# Mutational analysis of a minibinder against a DUF2141 protein

The target was the DUF2141 domain-containing protein of *Iodidimonas gelatinilytica*.

Target sequence: MSLFCKVLAMTLMTAVALPATANAGAPIEARIVDLPSDDGNVFIMLCTREAYEKNIRDCMRAKIAPSGRSATHVFEDVAPGEYIIQAIHDANGNGKMDSKWYGKPKEAYGMSTNPEPRIGRPKFDDGVFQHGEEMQTFELVMRGGKRK

Starting binder sequence: EEFIYDFFALMLKDPKKANKMFKKMIKKLEKLKKNGKDKEEIKEKLEDIMMNYYFLYFFLQFFPDDKKQKKAIKILEKFQKELKKLYKKLMKQ

Predicted starting complex, target first:
């Protein structure tokens, strides 16, 4: 019986601590339901008060293809604070606006907290919600548009 | 061809002319009120106009960010403010 070397070279692989993210926020999941059709795209924005009122281009934005008359998008790394979510359904899918400025609106739309419809651009406070440090899910019930 | 197509394209090409067309529209709506046109019909038309302008404003945020698009955004913000003022005037007794 040969002597086995009892030298145990134990390489302990410790988990490398990842640096904290620059935007240590929790996700917000937006569930768009009750779309008029699966045609075209849903356009969605997540806005702080400052972005919504002063620089709308600072909002988070996404374009989503519908399925089952619904769509889902997850906004990642959302810092705590006040927000509004708005979504509009363009059933055309060609990127053109087909609504006449003087005719009935053809787009379906929705907003966080599902408030009663307002005339024109909604106020931030109409759909405002608080976001903390945990993941949230919101259901936006779409209204309007031509129903099949 | 369509008025909305012409107005949207004009807003990107020639914002001053688009603004002039918008002001003519506002004066036309004010004239209809003074001539005793049905207040409910005028209200409904204005509400539709305000929603369509909001949808234009919303969709414009998804186009490439250039100087023309930024200028169009500012013009739409002004139009929405003027439409809101007119709506408030129409709703007062």
């Amino acid at each position: 019986m040969s002597l086995f070397c009892k030298v145990l070279a134990m390489t302990l692989m410790t988990a490398v601590a990842l640096p904290a993210t620059a935007n240590a926020g929790a996700p917000i999941e937006a569930r768009i339901v009750d779309l008029p059709s699966d045609d075209g795209n849903v356009f969605i924005m997540l806005c702080t008060r400052e972005a919504y009122e002063k620089n709308i281009r600072d909002c988070m934005r996404a374009k989503i293809a519908p399925s089952g008359r619904s769509a889902t998008h997850v906004f990642e790394d959302v810092a705590p604070g006040e927000y509004i979510i708005q979504a509009i359904h363009d059933a055309n899918g060609n990127g053109k606006m087909d609504s006449k400025w003087y005719g009935k609106p053809k787009e379906a739309y929705g907003m966080s907290t599902n408030p009663e419809p307002r005339i024109g651009r909604p106020k931030f406070d109409d759909g405002v919600f608080q976001h903390g440090e945990e993941m949230q899910t919101f259901e936006l019930v779409m209204r309007g548009g031509k129903r099949k | 061809e369509e008025f909305i197509y012409d107005f949207f394209a004009l807003m990107l090409k020639d914002p001053k002319k688009a603004n002039k067309m918008f002001k003519k529209m506002i004066k036309k709506l004010e004239k209809l009120k003074k001539n005793g046109k049905d207040k409910e019909e005028i209200k409904e038309k204005l509400e539709d106009i305000m929603m369509n302008y909001y949808f234009l404003y919303f969709f414009l945020q998804f186009f490439p960010d250039d100087k023309k698009q930024k200028k169009a955004i500012k013009i739409l913000e002004k139009f929405q403010k003027e439409l809101k003022k007119l709506y408030k005037k129409l709703m007062k007794q």

All structures were computer models, and the binding effects were predicted from them rather than measured.

## Round 1

The starting binder, the first template, received M51I, L56R and F62W. M51 had contacted target P105, Y109, I119 and G120, L56 target M97, and F62 target F43, I44, M45 and R61. Predicted binding was greatly diminished. No reliable pose emerged, so the contacts offered no explanation.

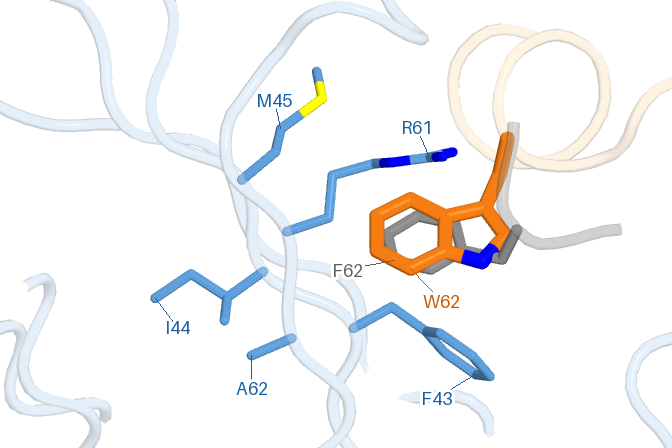
F62W with target F43, M45 and R61, showing the old side chain in gray, the new in orange and target residues in blue. Dashes in these pictures mark polar contacts in a single prediction; the description keeps to bonds found in a majority of the models.

## Round 2

E2G, N52R and Y54A were combined. E2 had no stable contact, N52 hydrogen-bonded to the backbone of target K100 and G103, and Y54 bonded to target Q86 while lying against I88 and G120–P122. The prediction was for much weaker binding than the template's. The variant could not be placed reliably, although removing the well-connected Y54 ring was a plausible cause.

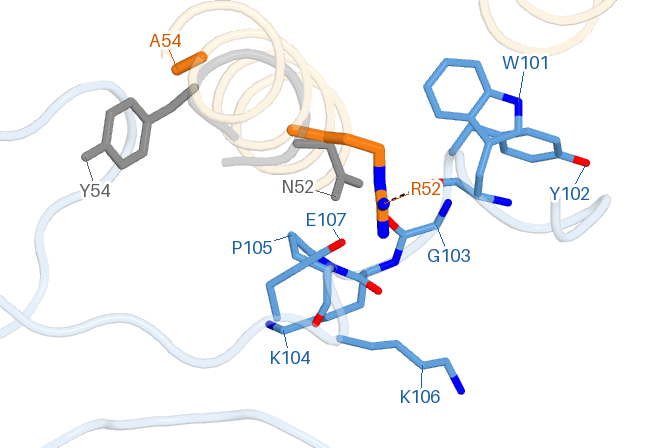
N52R and Y54A with target residues W101–E107.

## Round 3

N52R was paired with Q69A. Besides its backbone bonds, N52 had touched target W101 and P105, while Q69 grazed target R57. The complex was predicted to bind more tightly, and the variant became the template. In a shifted pose, R52 only brushed target P105, binder A69 and L12 met target M97, and binder D48 lost its salt bridge to target K104. Neither mutation could be credited alone, but arginine was evidently tolerated at position 52.

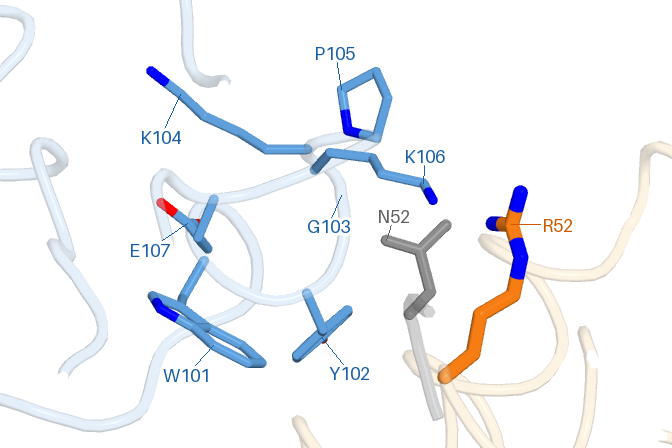
N52R with the target segment W101–E107.

## Round 4

M51L, Y57F and Q80D were introduced. M51 had rested on target G120, Y57 hydrogen-bonded to target N55 and touched I56, and Q80 had no lasting contact. Modelled binding after these mutations was sharply reduced. L51 only grazed target Y109 and G120, and F57 kept target I56 but lost the hydrogen bond. Aspartate, a poor helix former, may also have unsettled binder helix 4.

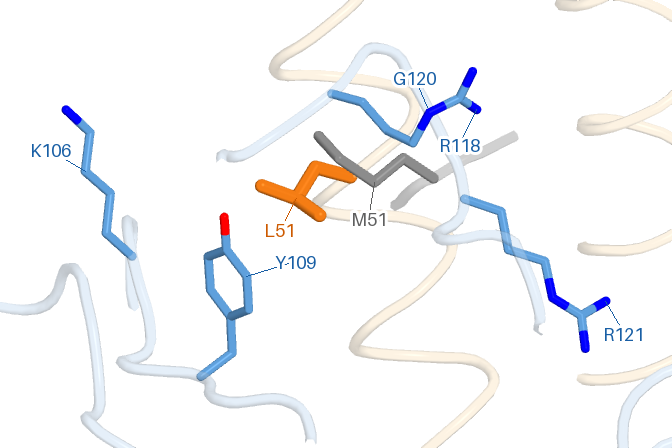
M51L with target Y109, R118 and G120.

## Round 5

Y57F was next combined with K45M and Q61A. Y57 had contacted target N55 and I56, K45 had no stable partner, and Q61 lay against target M45, I56 and R57. Put simply, the binder was predicted to hold the target more tightly, and all three mutations entered the template.

The pose shifted, and binder M45 reached target W101. F57 lay against target I56 and R121, while A61 touched target I56 and made a backbone hydrogen bond to R61. Nonpolar side chains probably suited the tryptophan and isoleucine surfaces, although their contributions were not separated.

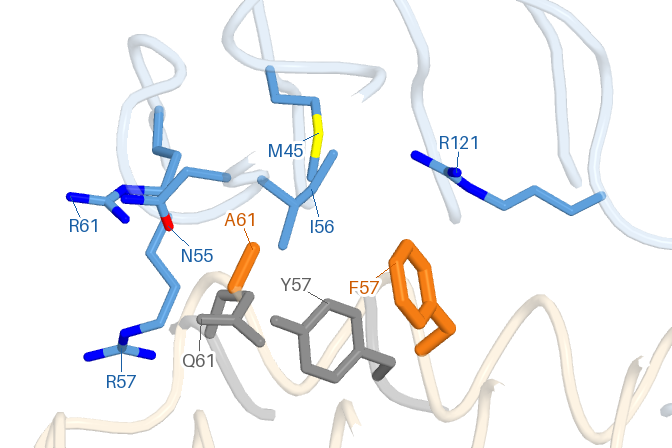
Q61A and Y57F with target N55, I56, R61 and R121.

## Round 6

M50L, M51L and Q93D were examined. M50 had touched target I119 and M51 target Y109 and G120, whereas the terminal Q93 had no regular partner. Predicted binding was essentially unaffected, and the template was kept. L50 retained target I119, and L51 met target P105 and Y109, suggesting that leucine could replace either methionine. With M51L and Y57F each tolerated in other combinations, Q80D became the likelier liability in round 4.

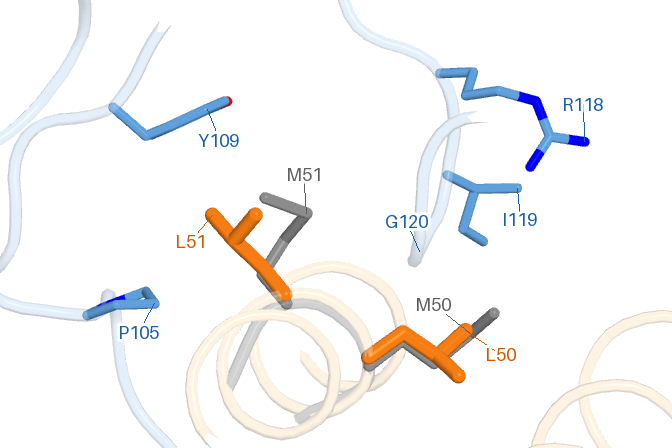
M51L and M50L with target P105, Y109 and I119.

## Round 7

K28S and F62L altered residues that had contacted target W101 and target F43, M45 and R61, respectively. Computed binding was greatly weakened relative to the template. No dependable pose was obtained. As in round 1, F62 had been replaced, hinting that its site preferred the shape of phenylalanine, though neither round isolated it.

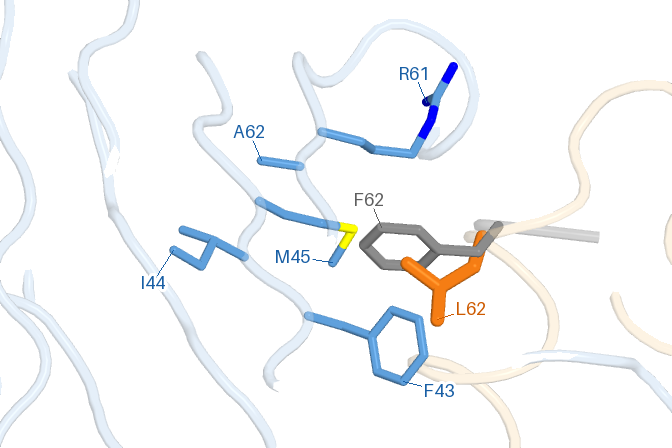
F62L with target F43, I44, M45 and R61.

## Round 8

L32M, D48N and I73Q were tested. L32 had no persistent contact, D48 lay along target G103–P105 and bonded to the K104 backbone, and I73 touched target R57. The complex was predicted to bind about as tightly as the template, which was retained. N48 kept the packing and bonded instead to the backbone of target Y102, Q73 grazed target K54, and M32 remained unengaged. The charge at binder position 48 therefore seemed dispensable.

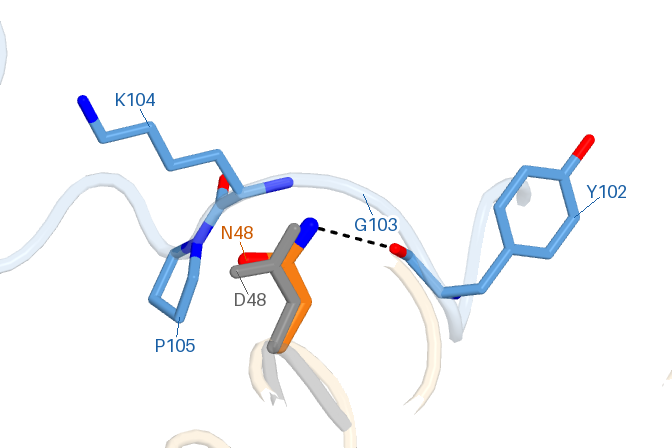
D48N with target Y102–P105.

## Round 9

E47M was paired with R52M. E47 had touched target I119. In this template, R52 lay against target M97 and P105, formed a salt bridge with D98 and hydrogen-bonded to the backbone of K100, Y102, G103 and K104. Expected binding after the two mutations fell steeply. M47 still touched target I119, but M52 kept only target P105. Methionine lacks arginine's charge and hydrogen-bond donors, so the lost network was a likely cause, although E47M may have contributed.

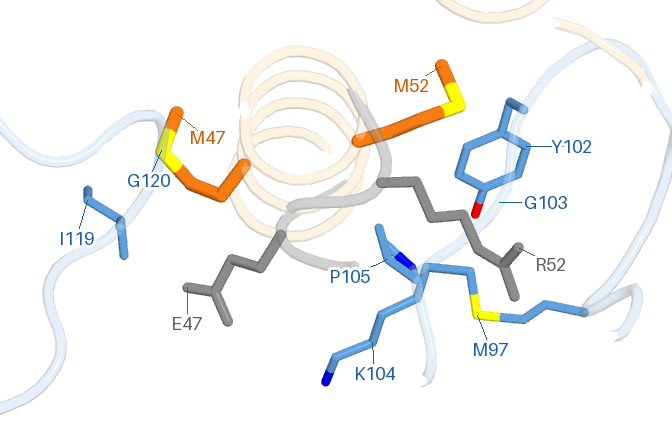
R52M and E47M with target M97, Y102–P105 and I119.

## Round 10

Y5H, E47M and L60Q were combined. Y5 had brushed target K96, M97 and S99, E47 touched target I119, and L60 made a backbone hydrogen bond to target R57. In short, the binder was predicted to hold on far less tightly. The pose moved, with H5 meeting target G103, M47 staying on target I119 and Q60 disengaging. Binder D48 also lost its packing against target G103 and K104, so the penalty may have been spread over several sites.

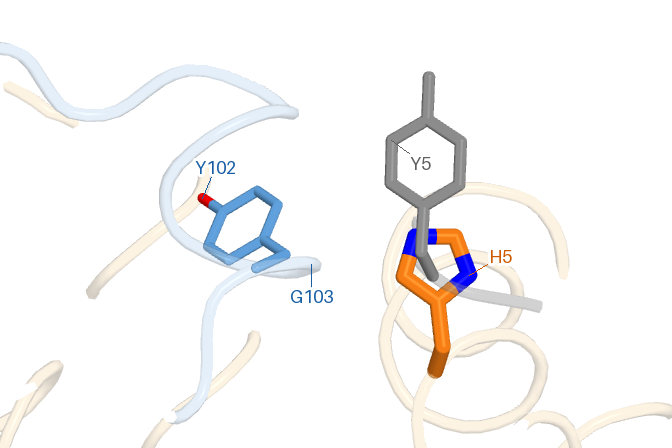
Y5H with target Y102 and G103, the old binder being superposed on the new pose.

## Round 11

F8H, E47L and F55H were examined. F8 had no stable contact, E47 touched target I119, and F55 sat among target I88, M97, P105, E107 and Y109. Predicted binding was strongly diminished. H8 remained unengaged, L47 kept its partner, and H55 kept its neighbours and added a hydrogen bond to target E107. Burying a polar ring may have cost more than that bond returned. However, every hydrophobic replacement of E47 had also accompanied a large loss.

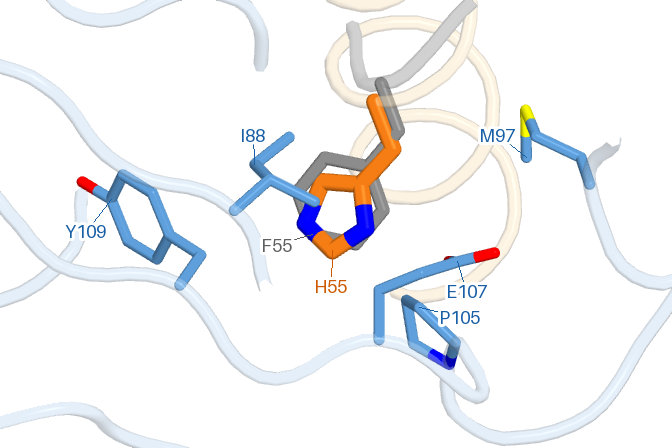
F55H with target I88, M97, P105, E107 and Y109.

## Round 12

L32M and I73Q were tested without D48N. L32 had lacked a steady partner, and I73 had rested on target R57. The prediction was for roughly unchanged binding, and the template stood. M32 grazed target W101, and Q73 hydrogen-bonded to the backbone of target K54, perhaps offsetting the lost packing. The similarity to round 8 suggested that D48N itself was nearly neutral.

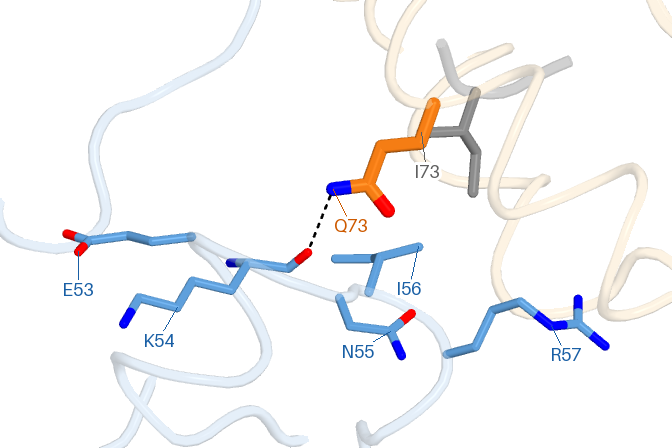
I73Q with target E53–R57.

## Round 13

K28Y, F55L and D66L were introduced. K28 had touched target W101, F55 occupied the site around target I88, and D66 formed a salt bridge with target R57. The modelled complex bound far less tightly than the template. Y28 made no lasting contact, L55 no longer reached target E107 or Y109, and L66 touched target R57 without pairing with its charge. Any of these losses could have mattered.

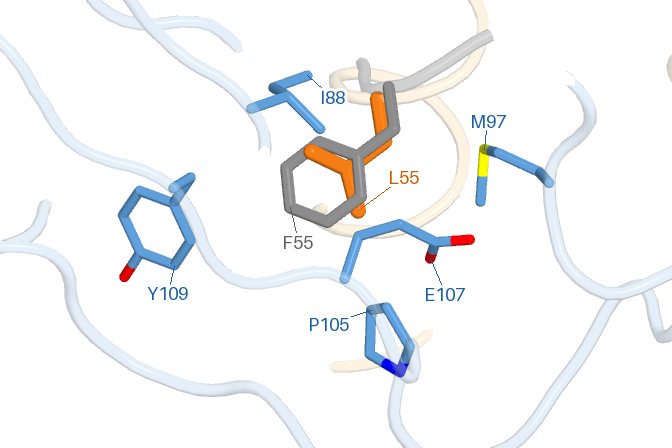
F55L with target I88, M97, P105, E107 and Y109.

## Round 14

L32M and M50L were combined with F55G. L32 had been unengaged, M50 touched target I119, and F55 spanned target I88, M97, P105, E107 and Y109. Computed binding after these mutations was greatly reduced. In a shifted pose, M32 stayed unengaged and L50 kept target I119, but G55 merely brushed target Y109. Because the other two mutations had appeared in neutral variants, F55G was the probable cause, as glycine both removes the ring and destabilizes helices.

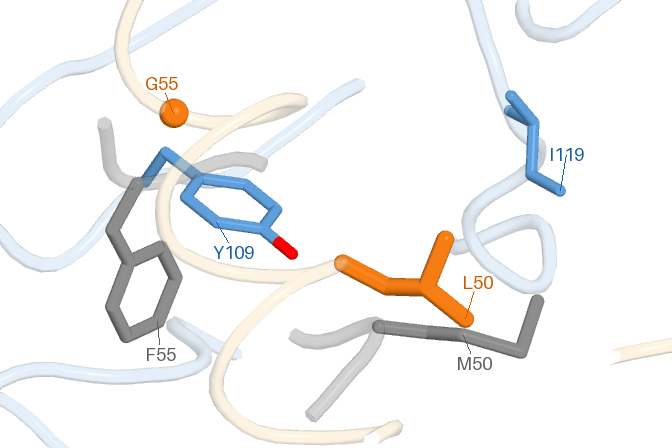
F55G and M50L with target Y109 and I119, the old binder being superposed on the new pose.

## Round 15

M25F, K28Y and P64Q were tested. M25 and K28, in binder helix 2, had both lain against target W101, and the loop residue P64 grazed target R57. Put simply, the predicted grip on the target was much looser. Neither new aromatic residue made a stable contact, while Q64 still grazed target R57. The rigid rings may have fitted around target W101 less well than the flexible chains they replaced.

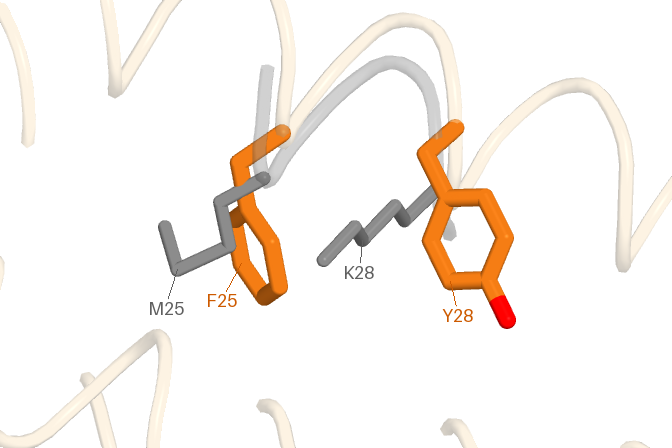
M25F and K28Y, with the old binder superposed on the new pose and no target residue near enough to draw.

## Round 16

P64V and M91K were examined. P64 had lightly touched target R57, and M91 had no steady contact. Predicted binding was diminished. The new residues' own contacts were no different, but binder L60 and F63 lost their backbone hydrogen bonds to target R57. Proline may have helped shape this loop, although an effect of M91K could not be excluded.

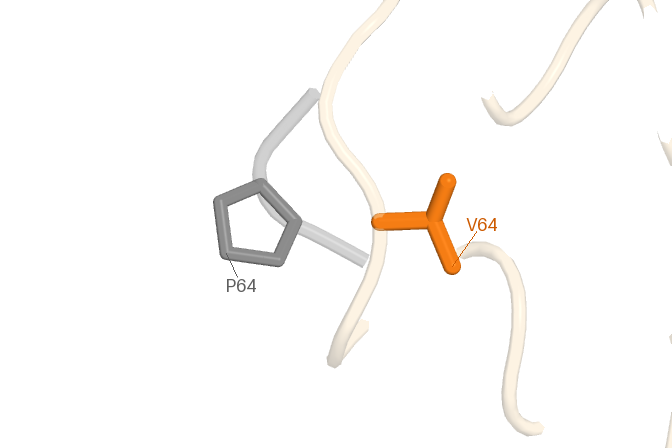
P64V, with the old binder superposed on the new pose and no target residue near enough to draw.

## Final design and interface preferences

The best design arose in round 5 and carried K45M, N52R, Y57F, Q61A and Q69A. It had a confidently modelled interface and was predicted to bind far better than the starting binder.

Final sequence: EEFIYDFFALMLKDPKKANKMFKKMIKKLEKLKKNGKDKEEIKEMLEDIMMRYYFLFFFLAFFPDDKKAKKAIKILEKFQKELKKLYKKLMKQ

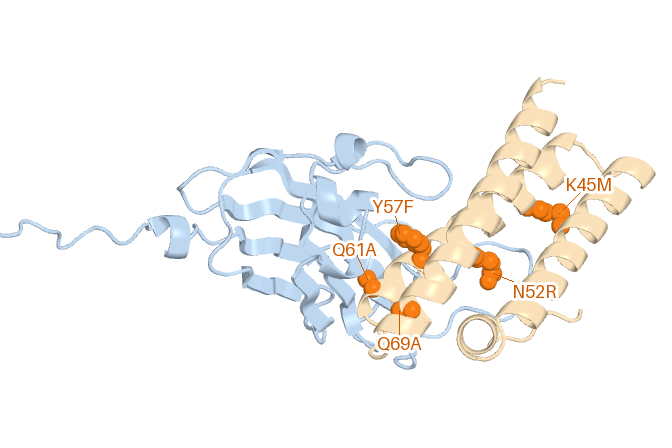
The final complex, with the target in pale blue, the binder in pale orange and side chains differing from the start as orange spheres.

The predictions favored an aromatic face on binder helix 3, with F55, F58, F59 and F62 covering the target surface around F43, M45 and I88, and binder Y54 hydrogen-bonding to target Q86. They also favored binder R52 against target D98 and the K100–K104 backbone, and nonpolar F57 and A61 beside target I56. Flexible binder side chains (M25, K28 and M45) surrounded target W101, while binder D66 and the backbone near P64 held target R57.

Binder positions 32, 48, 50, 51 and 73 tolerated some substitution. The predictions disfavored variants with a smaller or polar residue at 55, methionine at 52, hydrophobic residues at 47, aromatic residues at 25 and 28, or replacements of Y54, L56, L60, F62, P64, D66 or Q80. Because mutations were always made in groups, these preferences remained inferences.